Scientist: The target is the thiol:disulfide interchange protein DsbD from Verrucomicrobiota: MKKLIALLAALTLPVLASEFPEGSPKFGTNYEAALKTAKAEGKPVILVFSAVWCPPCQAMKKSVYPSAEVKPLHDKFVWAYLDVDEESNAKAAEKYGVQGIPHVQFLSKDGKELGNQVGGVSPAEFAGILNKVSEKAAK

The starting antibody Fv, numbered sequentially along each chain, is: VH: QVQLQESGPGLVKPSQTLSLTCSFSGFSLNTASIRVGWIRQPSGKGLEWLAYINVKDDKYYNPSLKSRLTISKDTSKNQVSLKITSVTAADTAVYFCARMHGWLPDYWGQGTLVTVSS VL: DIQMTQSTSSLSASVGDRVTITCRASQRINNFIAWYQQKPGKAVKLLIYYANYLQSGVPSRFSGSGSGTDYTLTISSLQQEDFATYFCQQYYIRKWTFGQGTKLEIK

Colleague: All structures and outcomes here are computed predictions, untested by experiment.

Scientist: What is your verdict on VH H to I at position 101, VH W to L at 103 and VL F to A at 32: help, hindrance or neither?

Colleague: A large predicted hindrance, with no reliable pose. The original VH rings rest on target W53, and VL F32 lies against target G100, I101, V118 and G119. Smaller aliphatic side chains may cover these surfaces poorly.

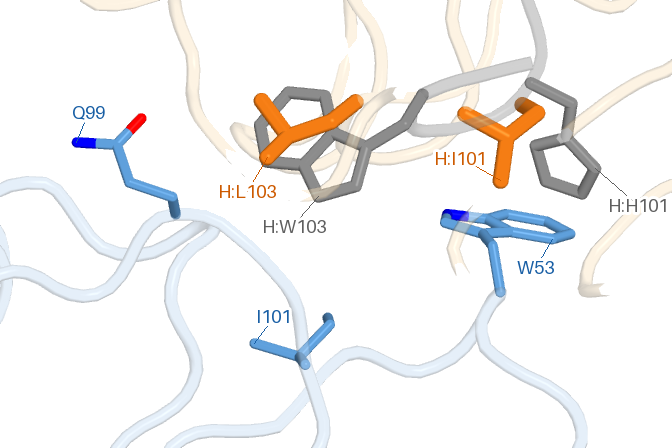
VH H to I at 101 and W to L at 103, old side chains gray and new orange, near target W53, Q99 and I101 in blue. Here and below, any dashes link polar atoms that lie close in one sampled model; the description keeps to bonds found in a majority of the models.

Scientist: Do VH R to N at 35, H to M at 101 and W to M at 103 make a better binder?

Colleague: No, a far worse one is predicted, its placement uncertain. Neutral asparagine cannot reproduce the salt bridge from VH R35 to target D85, and methionines offer target W53 no rings.

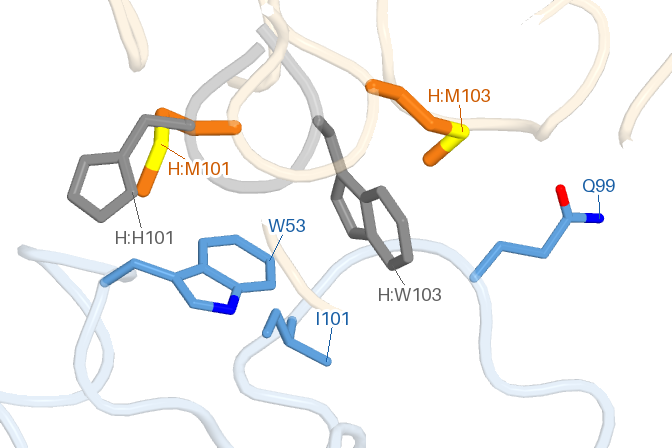
VH H to M at 101 and W to M at 103, overlaid on the earlier pose near target W53.

Scientist: Predict the consequence of VH A to Y at 32, VH S to E at 33 and VL Y to A at 50.

Colleague: Probably much weaker engagement, without a dependable pose. The small VH residues sit against target D85 and W53, where bulk or negative charge may fit badly. Alanine also removes the VL ring that touches target P56 and hydrogen-bonds to the G120 backbone.

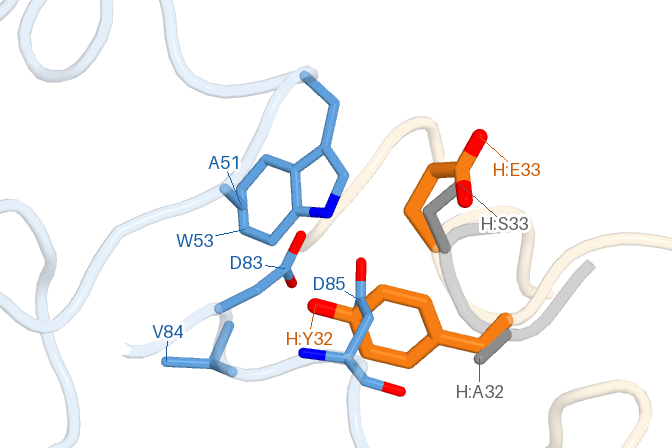
VH A to Y at 32 and S to E at 33, overlaid on the earlier pose near target W53 and D85.

Scientist: With VH S to K at 33, VL F to L at 32 and VL R to Y at 94, is the variant better, worse or the same?

Colleague: Far worse, as modelled. The original residues meet target W53, the patch around G100 and V118, and Q99, respectively. No trustworthy pose shows which substitution matters.

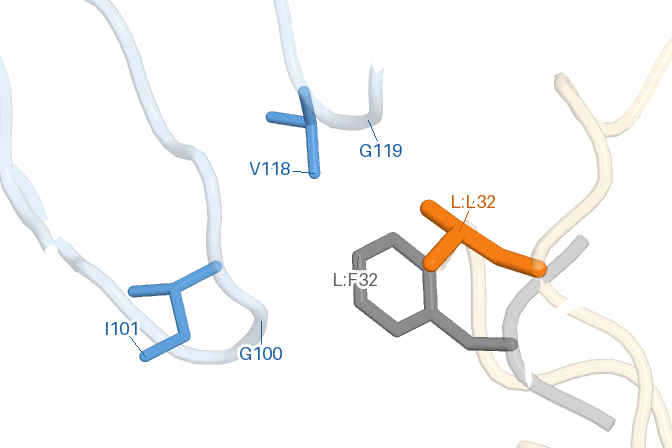
VL F to L at 32 beside target G100, I101, V118 and G119.

Scientist: Classify VH G to F at 102, VL F to H at 32 and VL Y to W at 49: affinity-enhancing, affinity-reducing or neutral?

Colleague: Strongly affinity-reducing, by prediction. The pose is unresolved, but larger residues might crowd target W53 at VH 102 and target P55 at VL 49, while histidine brings polarity to a nonpolar patch.

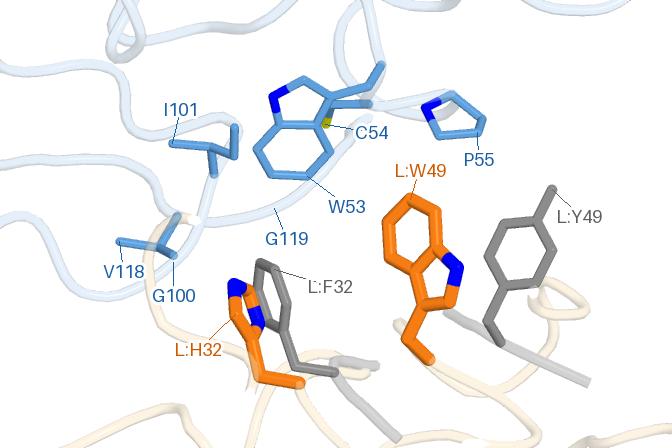
VL F to H at 32 and Y to W at 49 near target P55, I101 and V118.

Scientist: Do VL N to H at 30, Y to F at 92 and W to M at 96 help or hinder?

Colleague: They are expected to hinder. VL 30 trades a hydrogen bond to the target V118 backbone for contact with G119. VL F92 touches target G100 and V118, and VL 96 still has no steady partner. The shifted pose pairs VH K56 with target E86 but puts VH D58 near target E87, a possible repulsion.

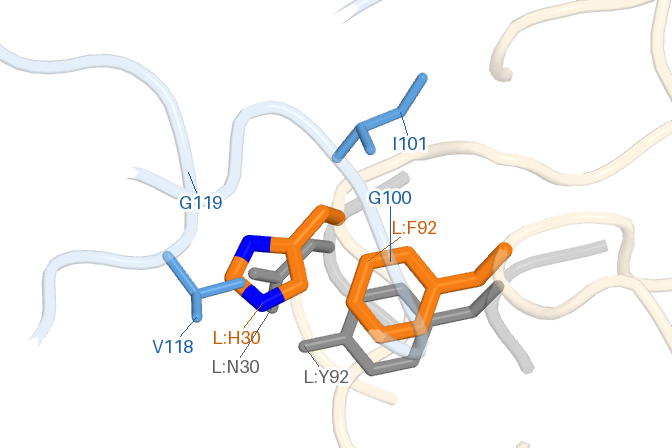
VL Y to F at 92 and N to H at 30 near target V118 and G119, with the old binder overlaid on the new pose.

Scientist: Do VH S to N at 33, VH R to T at 35 and VL Y to L at 49 improve binding?

Colleague: No, predicted binding is far worse. VH N33 hydrogen-bonds to target D85, apparently a poor exchange for the VH R35 salt bridge. VL L49 still meets target P55, but other VL contacts with target V118 and Q99 disappear.

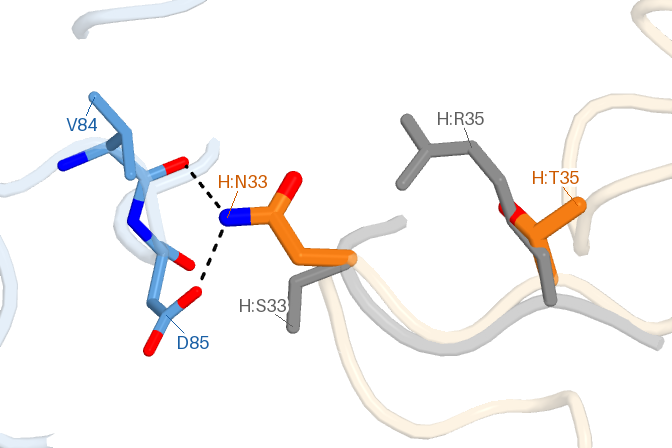
VH S to N at 33 and R to T at 35 near target V84 and D85, with the old binder overlaid on the new pose.

Scientist: Predict the effect of VH N to R at 54, VL F to M at 32 and VL Y to F at 92.

Colleague: Probably much stronger engagement, and all three carry forward. VH 54 in CDR-H2, previously without a steady partner, now salt-bridges to target D85 and hydrogen-bonds to its backbone. As the pose shifts, VL M32 moves onto target P56, VL F92 covers target V118 and G119, and VH K56 pairs with target E87. Matching the acidic patch plausibly helps, though no substitution is tested alone.

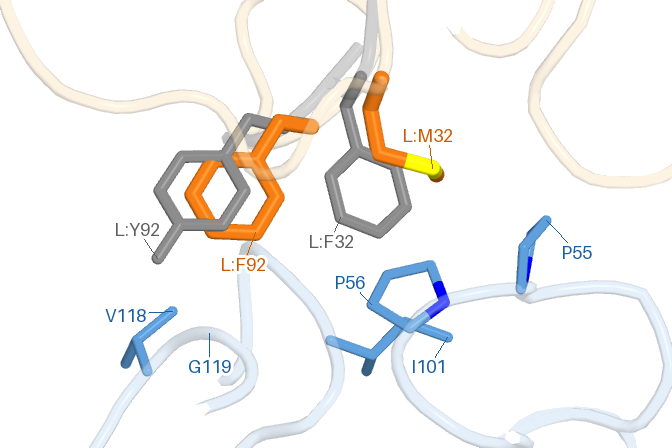
VL Y to F at 92 and F to M at 32 near target P56, V118 and G119, with the old binder overlaid on the new pose.

Scientist: How do VH S to H at 33, R to H at 54 and H to E at 101 compare with the best design so far?

Colleague: Worse, by prediction. VH H33 settles against target W53, while VH 101 loses its light touch there. VH H54 reaches target D85 without arginine's salt bridge or hydrogen bond, and the bridge to target E87 goes too, suggesting poorer charge matching.

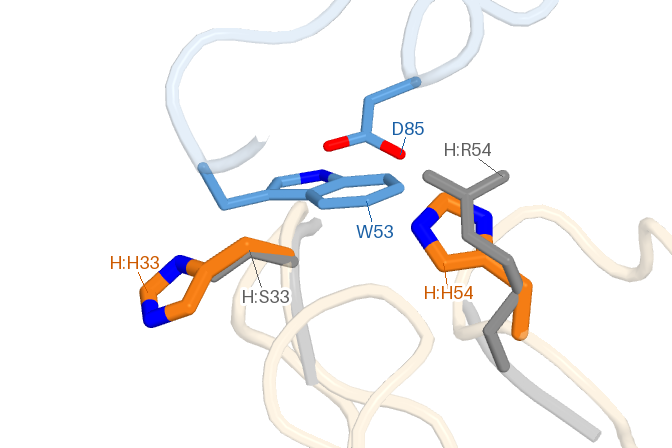
VH S to H at 33 and R to H at 54 beside target W53 and D85.

Scientist: Classify the variant with VH H to Y at 101, VL I to L at 33 and VL I to S at 93.

Colleague: Strongly affinity-reducing, as computed. VH Y101 rests on target W53, and VL 33 stays without steady contact. VL I93 lies against target Q99 and V118, whereas little serine only grazes Q99. That may loosen the fit: the pose shifts, and VH W103 leaves target G100 and I101.

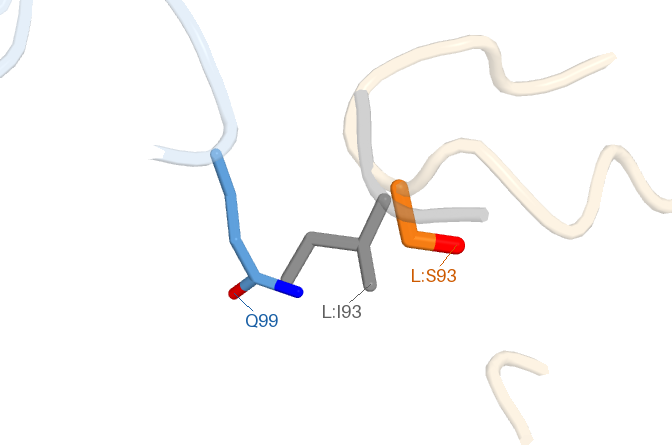
VL I to S at 93 near target Q99, with the old binder overlaid on the new pose.

Scientist: Your verdict on VH R to T at 35, VH Y to K at 60 and VL I to L at 93?

Colleague: A large expected hindrance, with no credible pose. Threonine cannot salt-bridge to target D85, and leucine's different branching may suit target Q99 and V118 less well. VH Y60 has only a glancing contact with target Q99 to lose.

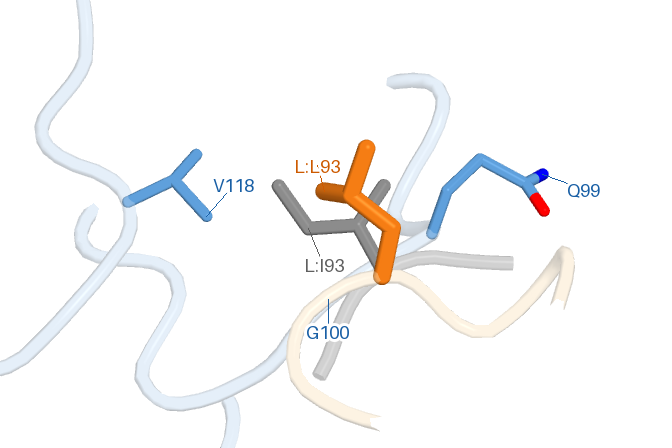
VL I to L at 93, overlaid on the earlier pose near target Q99, G100 and V118.

Scientist: Do VH S to Y at 33, VH R to Q at 35 and VL Y to W at 50 make a better binder?

Colleague: No, a far worse one in the prediction. VH Y33 stays marginal, and VL W50 keeps target P55 and P56. The likelier trouble is at target D85, which loses the VH R35 salt bridge and the VH R54 hydrogen bond.

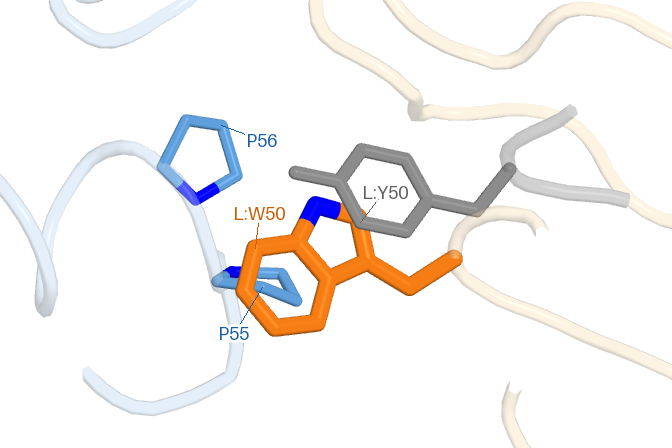
VL Y to W at 50 beside target P55 and P56.

Scientist: Predict the consequence of VH Y to L at 60, VH H to R at 101 and VL R to K at 94.

Colleague: Probably little change in engagement, so they are not kept. The VH positions give up only faint contacts. VL K94 loses arginine's side-chain hydrogen bonds to target V98 and Q99 but retains the backbone-to-backbone bond with Q99, which may matter more.

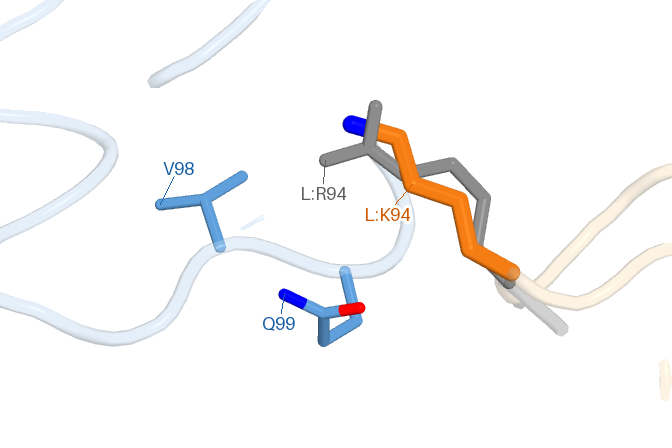
VL R to K at 94 beside target V98 and Q99.

Scientist: Is the variant with VH H to Y at 101, VL N to D at 30 and VL Y to D at 50 better, worse or the same?

Colleague: Better, as modelled, making it the best design so far. VH Y101 packs against target W53, which histidine only brushes. VL D30 keeps target P56 and the hydrogen bond to the G120 backbone, where VL R28 now bonds too. These gains may outweigh VL D50 largely leaving the target prolines and the loss of the bridge to target E87.

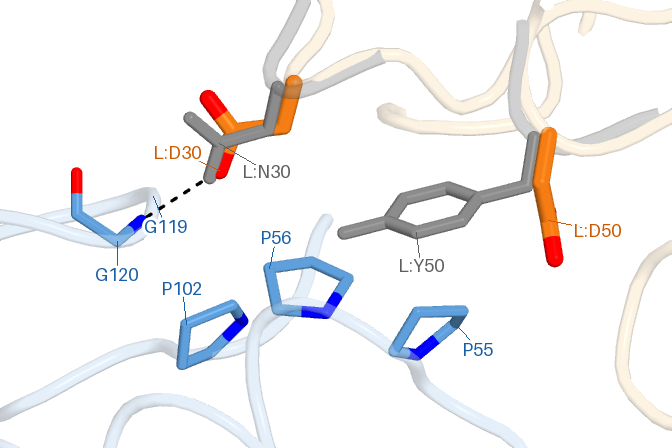
VL N to D at 30 and Y to D at 50 near target P55, P56 and G120.

Scientist: Classify VH R to Y at 35, VH Y to R at 101 and VL F to T at 92.

Colleague: Predicted to be strongly affinity-reducing. The pose shifts, target D85 loses its salt bridges, VH 101 leaves target W53, and VL 92 leaves target V118 and G119. Charge pairing and ring packing probably both suffer.

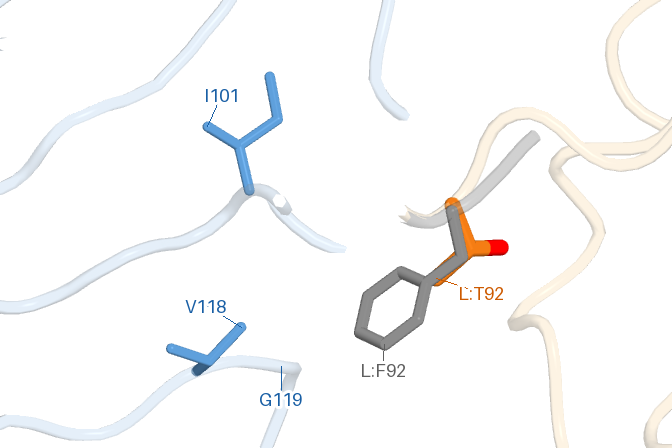
VL F to T at 92 near target I101, V118 and G119.

Scientist: Are VL D to Y at 50, I to S at 93 and K to R at 95 a help, a hindrance or neither?

Colleague: A large predicted hindrance. VL Y50 regains target P55 and P56, but VL S93 and R95 only skim target Q99, and VL R28 loses its bond to target G120. Covering the prolines apparently cannot compensate.

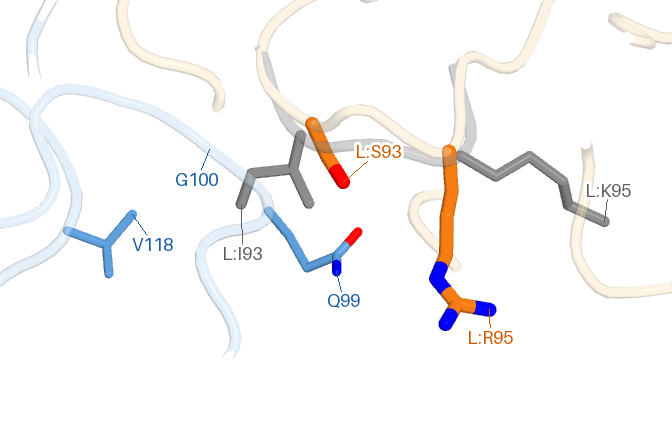
VL I to S at 93 and K to R at 95 near target Q99, G100 and V118.

Scientist: Do VH S to A at 33, Y to W at 101 and G to V at 102 improve the binder?

Colleague: No, it is expected to be far worse. All three positions border target W53. Added bulk may crowd it, or CDR-H3 may need glycine's flexibility, but the pose is too uncertain to tell.

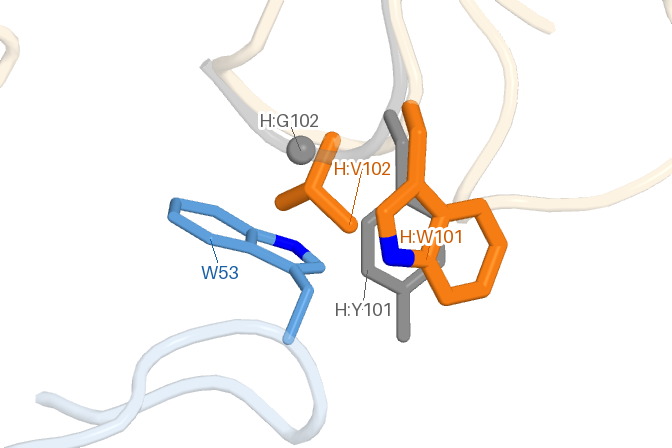
VH Y to W at 101 and G to V at 102, overlaid on the earlier pose near target W53.

Scientist: Which design is best overall?

Colleague: The one carrying VH R54 and Y101 with VL D30, M32, D50 and F92, predicted to bind far better than the start, with a confidently modelled interface: VH: QVQLQESGPGLVKPSQTLSLTCSFSGFSLNTASIRVGWIRQPSGKGLEWLAYIRVKDDKYYNPSLKSRLTISKDTSKNQVSLKITSVTAADTAVYFCARMYGWLPDYWGQGTLVTVSS VL: DIQMTQSTSSLSASVGDRVTITCRASQRIDNMIAWYQQKPGKAVKLLIYDANYLQSGVPSRFSGSGSGTDYTLTISSLQQEDFATYFCQQYFIRKWTFGQGTKLEIK

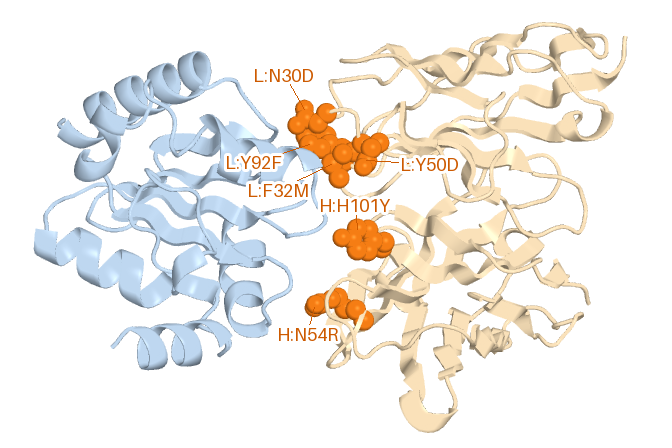
The whole final complex, target pale blue and binder pale orange, with side chains that differ from the start as orange spheres.

Scientist: What does this target want from a binder?

Colleague: The predictions favor arginines at VH 35 and 54 for target D85, and aromatic VH Y101 and W103 around target W53. They favor nonpolar VL M32, F92 and I93 against target P56, V118 and Q99, respectively. Hydrogen bonds to the target backbone complete the interface, from VL R28 and D30 to G120 and from VL R94 to V98 and Q99, with lysine seemingly tolerated at VL 94.

Because substitutions come in groups, individual roles remain inferences. Still, the predictions argue against replacing VH R35, VH W103 or VL I93, or enlarging VH G102: every variant that does so fares far worse.